The surface this nanobody covers on the YlxR domain-containing protein of Corynebacterium has two parts: helices bearing a mix of charged and hydrophobic side chains, and a neighbouring loop.

Target sequence: MGRAEPMRTCIATRRTRPAGELMRVALDPKDPGRVLADPNRALPGRGAWLTPSLEALRQAEKRRAFPRALRVSGPLDTSHVESAIAARDREHAPERRIRTTED

Starting nanobody: QVQLVESGGGMVQPGGSLRLSCAASGFTIGSTGMSWVRRAPGKGPEWVSTITGLTGVPSYADSVKGRFTISRDNAKNTLYLQMNSLKPEDTALYYCATGAGSSVGGLKHWGQGTQVTVSS

Folding the sequences together gives this model.
């Protein structure tokens, strides 16, 4: 029996997945017009969950899913989430020294 | 150094069209969200339109939806706003800015603006 993570629903795809397969996002406490990627689940307040791909981000933006999920009026700045997704993809580039220890 | 230079403003009669340009330097235009904001005489800044960075998703204020189209040409590093069916209430100084979303206070780099005047 392999239960590890709570299940969360992606705001873009509307599919329910283990939380580890999604990225949490939340409002910036210092700029409530802005959404931050929260991969460490450290941000306070209401969150939402997103498949960490640019296609899912695009779907969420087109469907205005962020304002709905985060219960705010008006469009939100999602550029931090976009940058975090792009940076995550670069982090999967080959790494020579990391594989000498546990993963 | 990030710089944004707007152009394409002018005087036009109601029902007319203009295309605004925003030439960007110091960064690649498709790497960040970009917005158009306008400031009418005696009023504060009003968000008009945004296009997101890598995803390229446009959005518009209700007052311009269906009449204005935001676009960009990454090869020319230039943002555009096609404005059709112009009305006197569209008269304003139009700015481009880096950043996305309808919160004008969160936009970062701004151009100097280009004046659009719609009058008979």
């Amino acid at each position: 029996m392999g239960r590890a993570e709570p299940m969360r629903t992606c705001i873009a795809t509307r599919r329910t997945r283990p939380a580890g397969e999604l990225m949490r996002v939340a409002l910036d406490p210092k700029d409530p017009g802005r959404v931050l990627a929260d991969p460490n689940r450290a941000l306070p307040g209401r969150g939402a969950w997103l498949t960490p791909s640019l296609e899912a981000l695009r779907q969420a933006e087109k469907r205005r899913a962020f304002p709905r999920a985060l219960r705010v009026s008006g469009p939100l700045d999602t550029s931090h989430v976009e940058s975090a997704i792009a940076a995550r993809d670069r982090e999967h580039a080959p790494e020579r020294r990391i594989r000498t220890t546990e993963d | 150094q990030v710089q944004l230079v707007e152009s394409g403003g002018g005087m036009v009669q109601p029902g007319g069209s203009l295309r605004l340009s925003c030439a960007a330097s110091g960064f690649t235009i498709g790497s960040t969200g970009m917005s158009w904001v306008r400031r009418a005489p005696g009023k504060g800044p009003e968000w008009v339109s945004t296009i997101t960075g890598l995803t390229g998703v446009p959005s518009y204020a209700d007052s311009v939806k269906g009449r204005f189209t935001i676009s960009r040409d990454n090869a020319k590093n230039t943002l555009y706003l096609q404005m059709n069916s112009l009305k006197p209430e569209d008269t304003a100084l139009y700015y481009c800015a880096t950043g996305a979303g309808s919160s004008v206070g969160g936009l970062k780099h701004w151009g100097q603006g280009t004046q659009v005047t719609v009058s008979s």

Numbering is sequential along each chain. At the start, CDR2 lies against the target's helical residues L54, L57, R58, E61, K62 and E82. CDR3 meets target loop residues P75 and D77, and the binder's framework W47 also rests on P75. All structures and effects on binding here are computed, not measured.

Binder L54, in CDR2, touches target L54 and E82, with a backbone hydrogen bond to E82. If we swap in L54->V, is the binder predicted to hold on any differently?

Result: Yes, its predicted hold weakens, and no reliable pose emerges. Valine is shorter and branches nearer the backbone, so it may fit this spot less well than leucine.

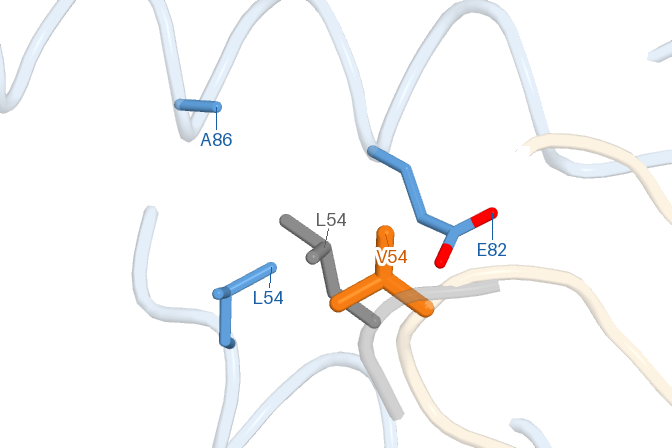
L54->V, with the old side chain gray, the new one orange, and target L54, E82 and A86 blue. Dashes in these pictures mark polar contacts in a single prediction; the discussion ignores those that don't recur across predictions.

Binder T52, in CDR2, rests against target E61. Compared with the running best, does T52->K improve predicted binding?

Result: No, predicted binding declines sharply, and the variant cannot be placed with confidence. Lysine complements glutamate in charge but is probably too long for this space.

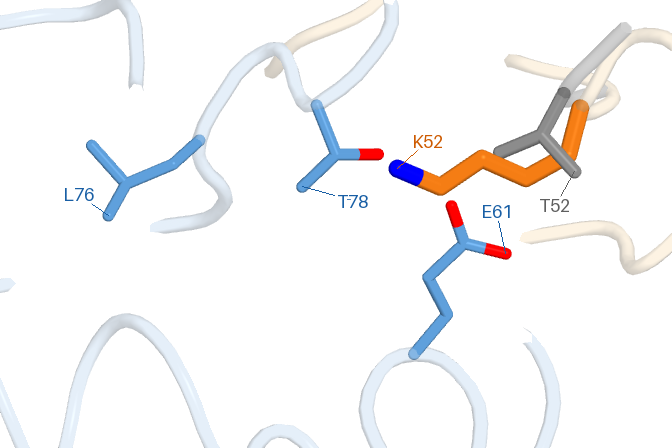
T52->K laid onto the earlier pose, with target E61, L76 and T78.

Binder G53, in CDR2, grazes target E82. Is the G53->A variant a stronger or weaker predicted binder than the running best?

Result: Weaker in the prediction, with an uncertain pose. The loop may need glycine's backbone freedom, or lack room for a methyl group.

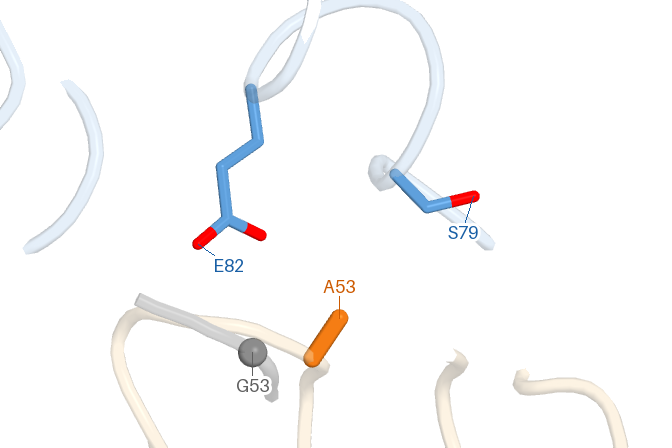
G53->A, with target S79 and E82.

Binder V57, in CDR2, sits against target R58, E61 and K62. Does swapping in V57->Y change the modelled hold?

Result: Yes, the modelled hold loosens, and no clear docking remains. Compact valine probably fits among these long side chains more easily than an aromatic ring.

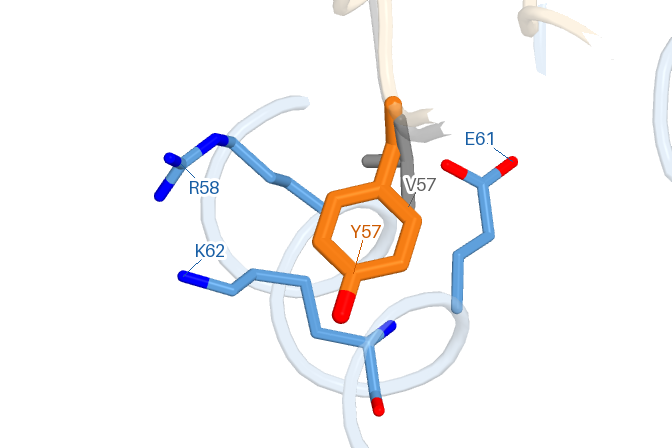
V57->Y laid onto the earlier pose, with target R58, E61 and K62.

Binder A100, in CDR3, contacts target D77. Does the A100->G variant improve on the running best's predicted binding?

Result: Yes, predicted binding improves, and this becomes the running best. G100 makes a backbone hydrogen bond to target D77, perhaps because losing the methyl group lets the main chain approach.

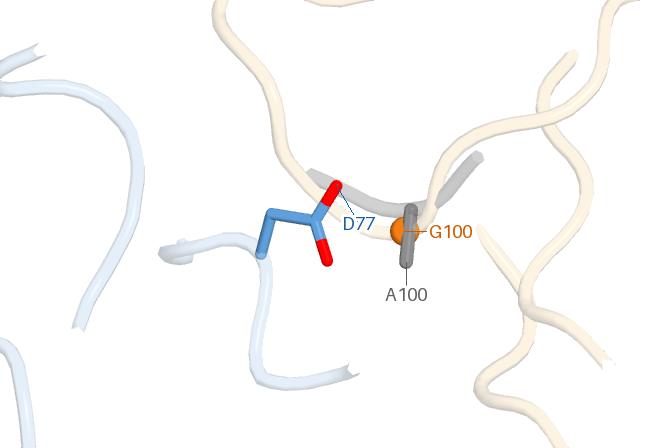
A100->G, with target D77.

Binder S102, in CDR3, lies against target P75 and hydrogen-bonds to its backbone, partly through its own main chain. Is the S102->R variant expected to bind more strongly or more weakly?

Result: Far more weakly, by prediction, and without a dependable pose. Arginine's bulk probably disrupts the close backbone pairing that serine permits.

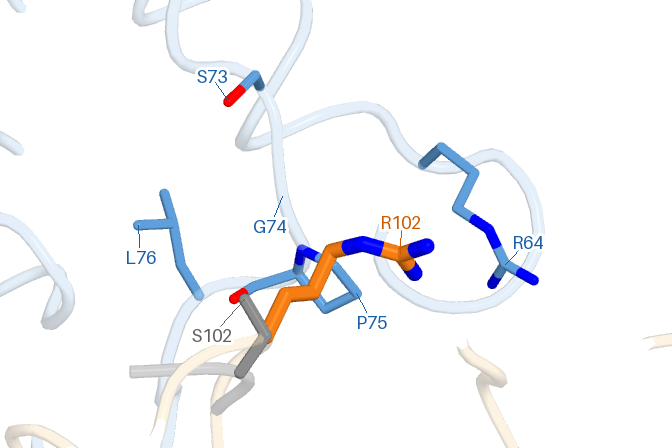
S102->R laid onto the earlier pose, with target R64, S73, G74, P75 and L76.

In the running best, binder L54 touches target E82 and makes a backbone hydrogen bond to it. With L54->G, is the predicted hold any different?

Result: Yes, the predicted hold is much weaker, and the placement is unresolved. Glycine can still form backbone bonds, so the loss suggests that leucine's side chain supplies packing or steadies the loop.

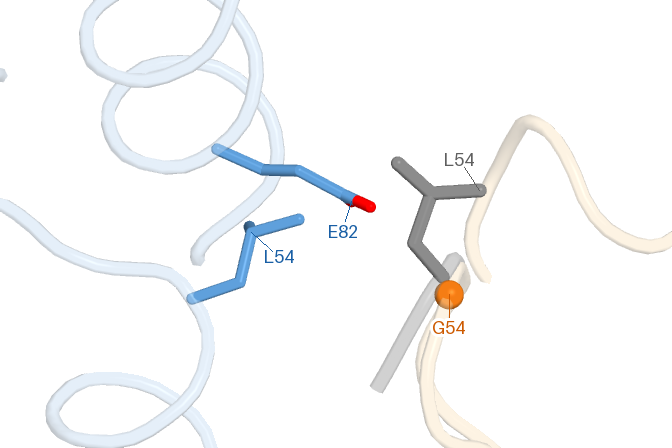
L54->G laid onto the earlier pose, with target L54 and E82.

Binder G99, in CDR3, only brushes target D77. Does G99->A improve computed binding over the running best?

Result: No, computed binding falls steeply, leaving no trustworthy pose. The faint contact does not explain this, though glycine may allow a bend that CDR3 needs.

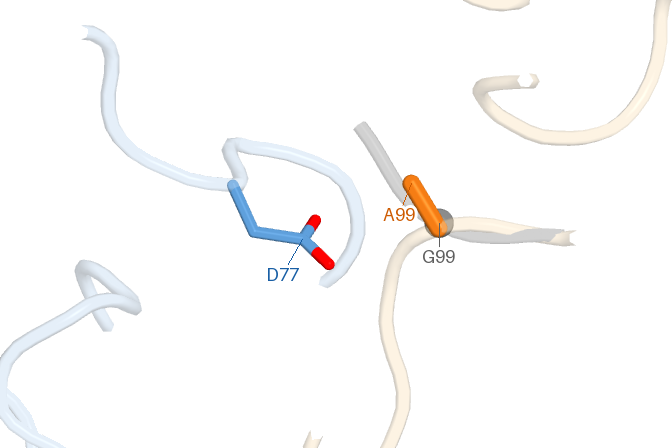
G99->A laid onto the earlier pose, with target D77.

Binder T55, in CDR2, nestles among target L57, R58 and E61 and hydrogen-bonds to E61. Does T55->K make a stronger or weaker predicted binder?

Result: A far weaker predicted binder, with no settled pose. Lysine probably cannot reproduce threonine's combination of snug packing and a short-reach hydroxyl bond.

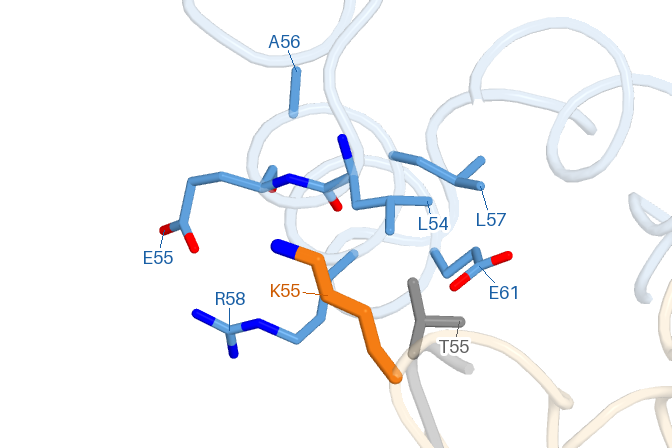
T55->K laid onto the earlier pose, with target residues including L57, R58 and E61.

The mutation L54->W puts a large aromatic ring where the binder's leucine meets target E82. Is the binder expected to hold on any differently?

Result: Yes, it is expected to lose much of its hold, and its position becomes uncertain. Tryptophan offers more hydrophobic surface, but likely in a shape this site cannot accommodate.

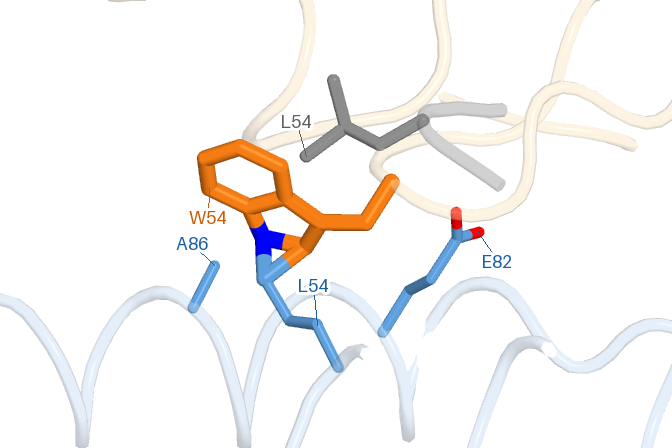
L54->W, with target L54, E82 and A86.

Binder S103, in CDR3, lightly touches target D31 and G33. Compared with the running best, does S103->R improve predicted binding?

Result: Yes, predicted binding improves, and the mutation joins A100->G in the running best. R103 forms a salt bridge with target D31 and lies against P32 and G33. Arginine seems to have both the reach and the charge for this loop.

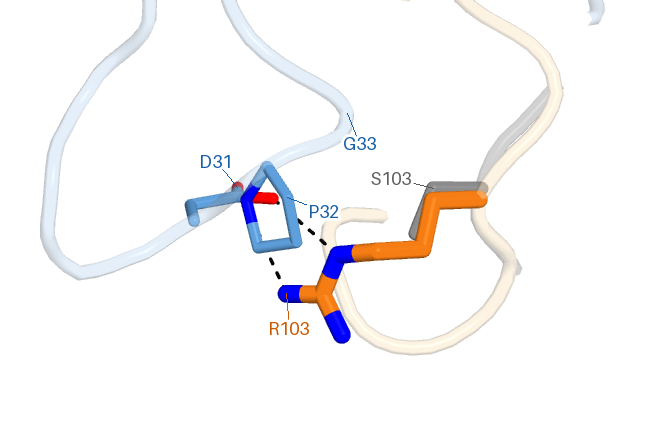
S103->R, with target D31, P32 and G33.

The mutation L54->R places a positive charge where the binder's leucine contacts target E82. Is this variant predicted to be stronger or weaker than the running best?

Result: Far weaker in the prediction, with no convincing pose despite the nearby glutamate. Valine, glycine, tryptophan and arginine all fall short, suggesting that leucine's particular size and shape matter.

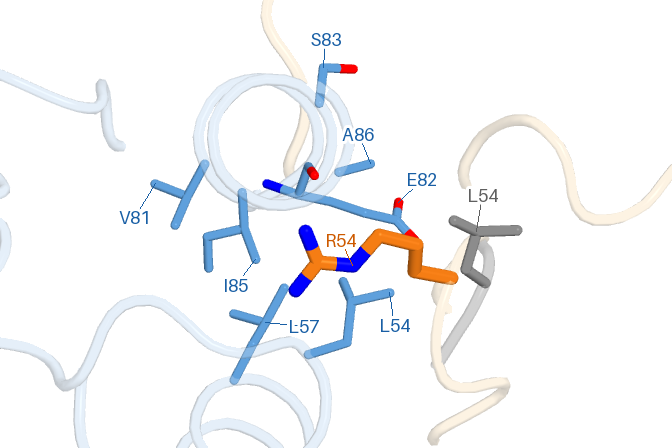
L54->R laid onto the earlier pose, with target residues including L54, L57, E82 and I85.

Binder G105, in CDR3, has no consistent contact with the target. If we swap in G105->E, does the modelled hold change?

Result: Yes, the modelled hold is better, and the mutation is carried forward. E105 has no lasting target contact either, so contacts do not explain the gain. An effect on CDR3's shape is one possibility.

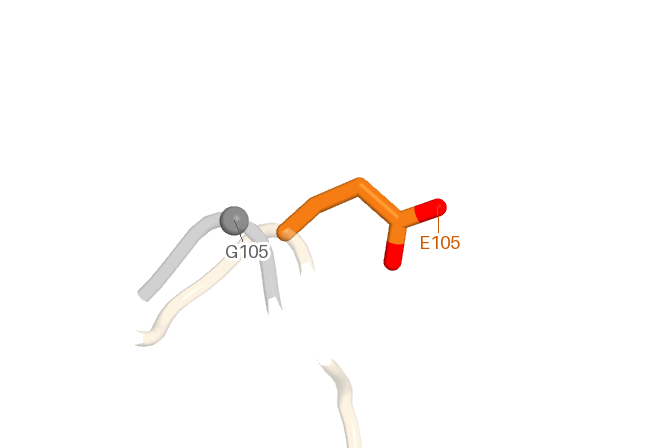
G105->E, with no target residue close enough to draw.

Binder G101, in CDR3, skims target P75, L76 and D77. Does the G101->Y variant show improved predicted binding?

Result: No, predicted binding declines greatly. Y101 presses against target L76 and D77, but the backbone hydrogen bonds from binder G100 to D77 and binder S102 to P75 disappear, as does binder S59's contact with P75. The ring probably wedges the surfaces apart.

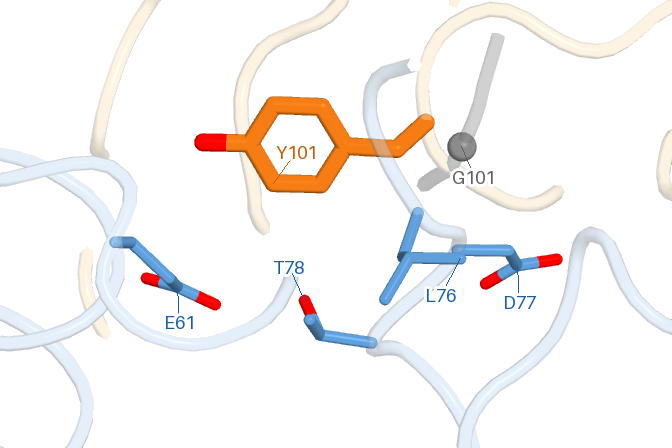
G101->Y, with the old binder laid onto the new pose beside target E61, L76, D77 and T78.

Binder S59, in CDR2, rests on target P75. Is the S59->D variant a stronger or weaker predicted binder than the running best?

Result: Much weaker, as computed. D59 gains a salt bridge with target R64, while binder G100 loses its backbone bond to target D77. The new pairing may pull the binder out of alignment.

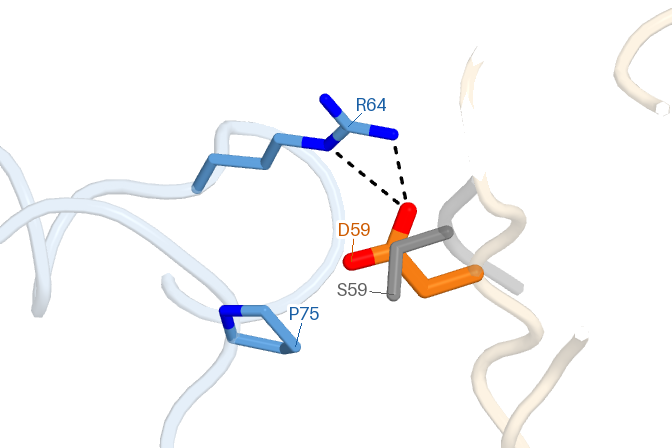
S59->D, with target R64 and P75.

Binder R103 pairs with target D31 and contacts P32 and G33. Does swapping in R103->S alter the predicted hold?

Result: Yes, the predicted hold weakens, so arginine stays. Serine merely grazes target G33, supporting the inference that arginine's salt bridge and packing account for its advantage.

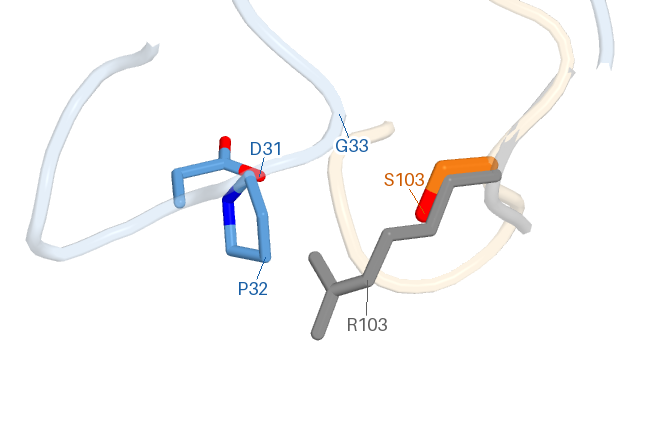
R103->S, with target D31, P32 and G33.

Binder S31, in CDR1, makes no persistent target contact. Does S31->T improve predicted binding over the running best?

Result: No, predicted binding is on a par, and the mutation is not kept. T31 just reaches target E82, apparently too lightly to matter.

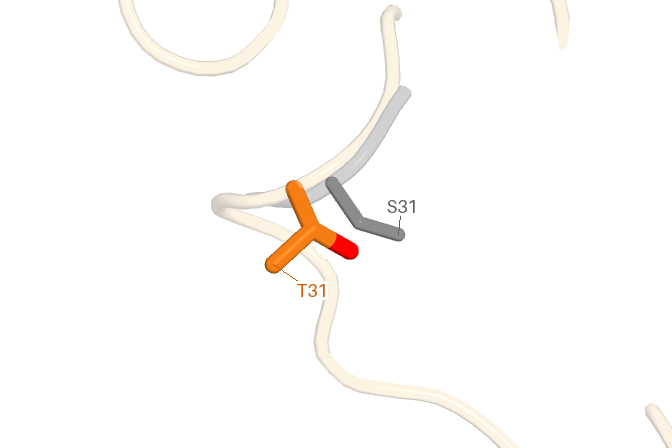
S31->T, with no target residue close enough to draw.

The best design overall carries A100->G, S103->R and G105->E. It is predicted to bind far better than the start, with a confidently modelled interface.

Final nanobody: QVQLVESGGGMVQPGGSLRLSCAASGFTIGSTGMSWVRRAPGKGPEWVSTITGLTGVPSYADSVKGRFTISRDNAKNTLYLQMNSLKPEDTALYYCATGGGSRVEGLKHWGQGTQVTVSS

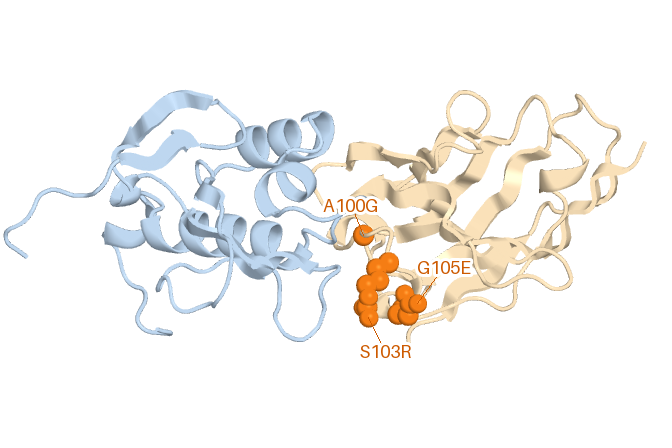
The final complex, with the target pale blue, the binder pale orange, and side chains that differ from the start as orange spheres.

Against the target's helices, the predictions favor a closely fitted CDR2: threonines at binder positions 52 and 55 to hydrogen-bond with target E61, leucine at 54 against target E82, and compact valine at 57 among target R58, E61 and K62. Glycine is preferred to alanine at binder position 53.

Along the target's P75 to D77 loop, they favor small residues that let the backbones meet. Binder positions 99 to 101 do best as glycines, with G100 bonding to target D77, while binder S102 bonds to target P75 and joins W47 and S59 in packing around it. A long, positive arginine at binder position 103 reaches target D31, and glutamate at 105 helps for reasons the contacts leave open.

The predictions argue against added bulk in the close-fitting parts of either CDR, and against trimming binder L54. They also discourage adding a charge merely because an opposite one is near, as at binder positions 52, 54, 55 and 59. A new contact appears to help only when the existing packing and backbone hydrogen bonds survive.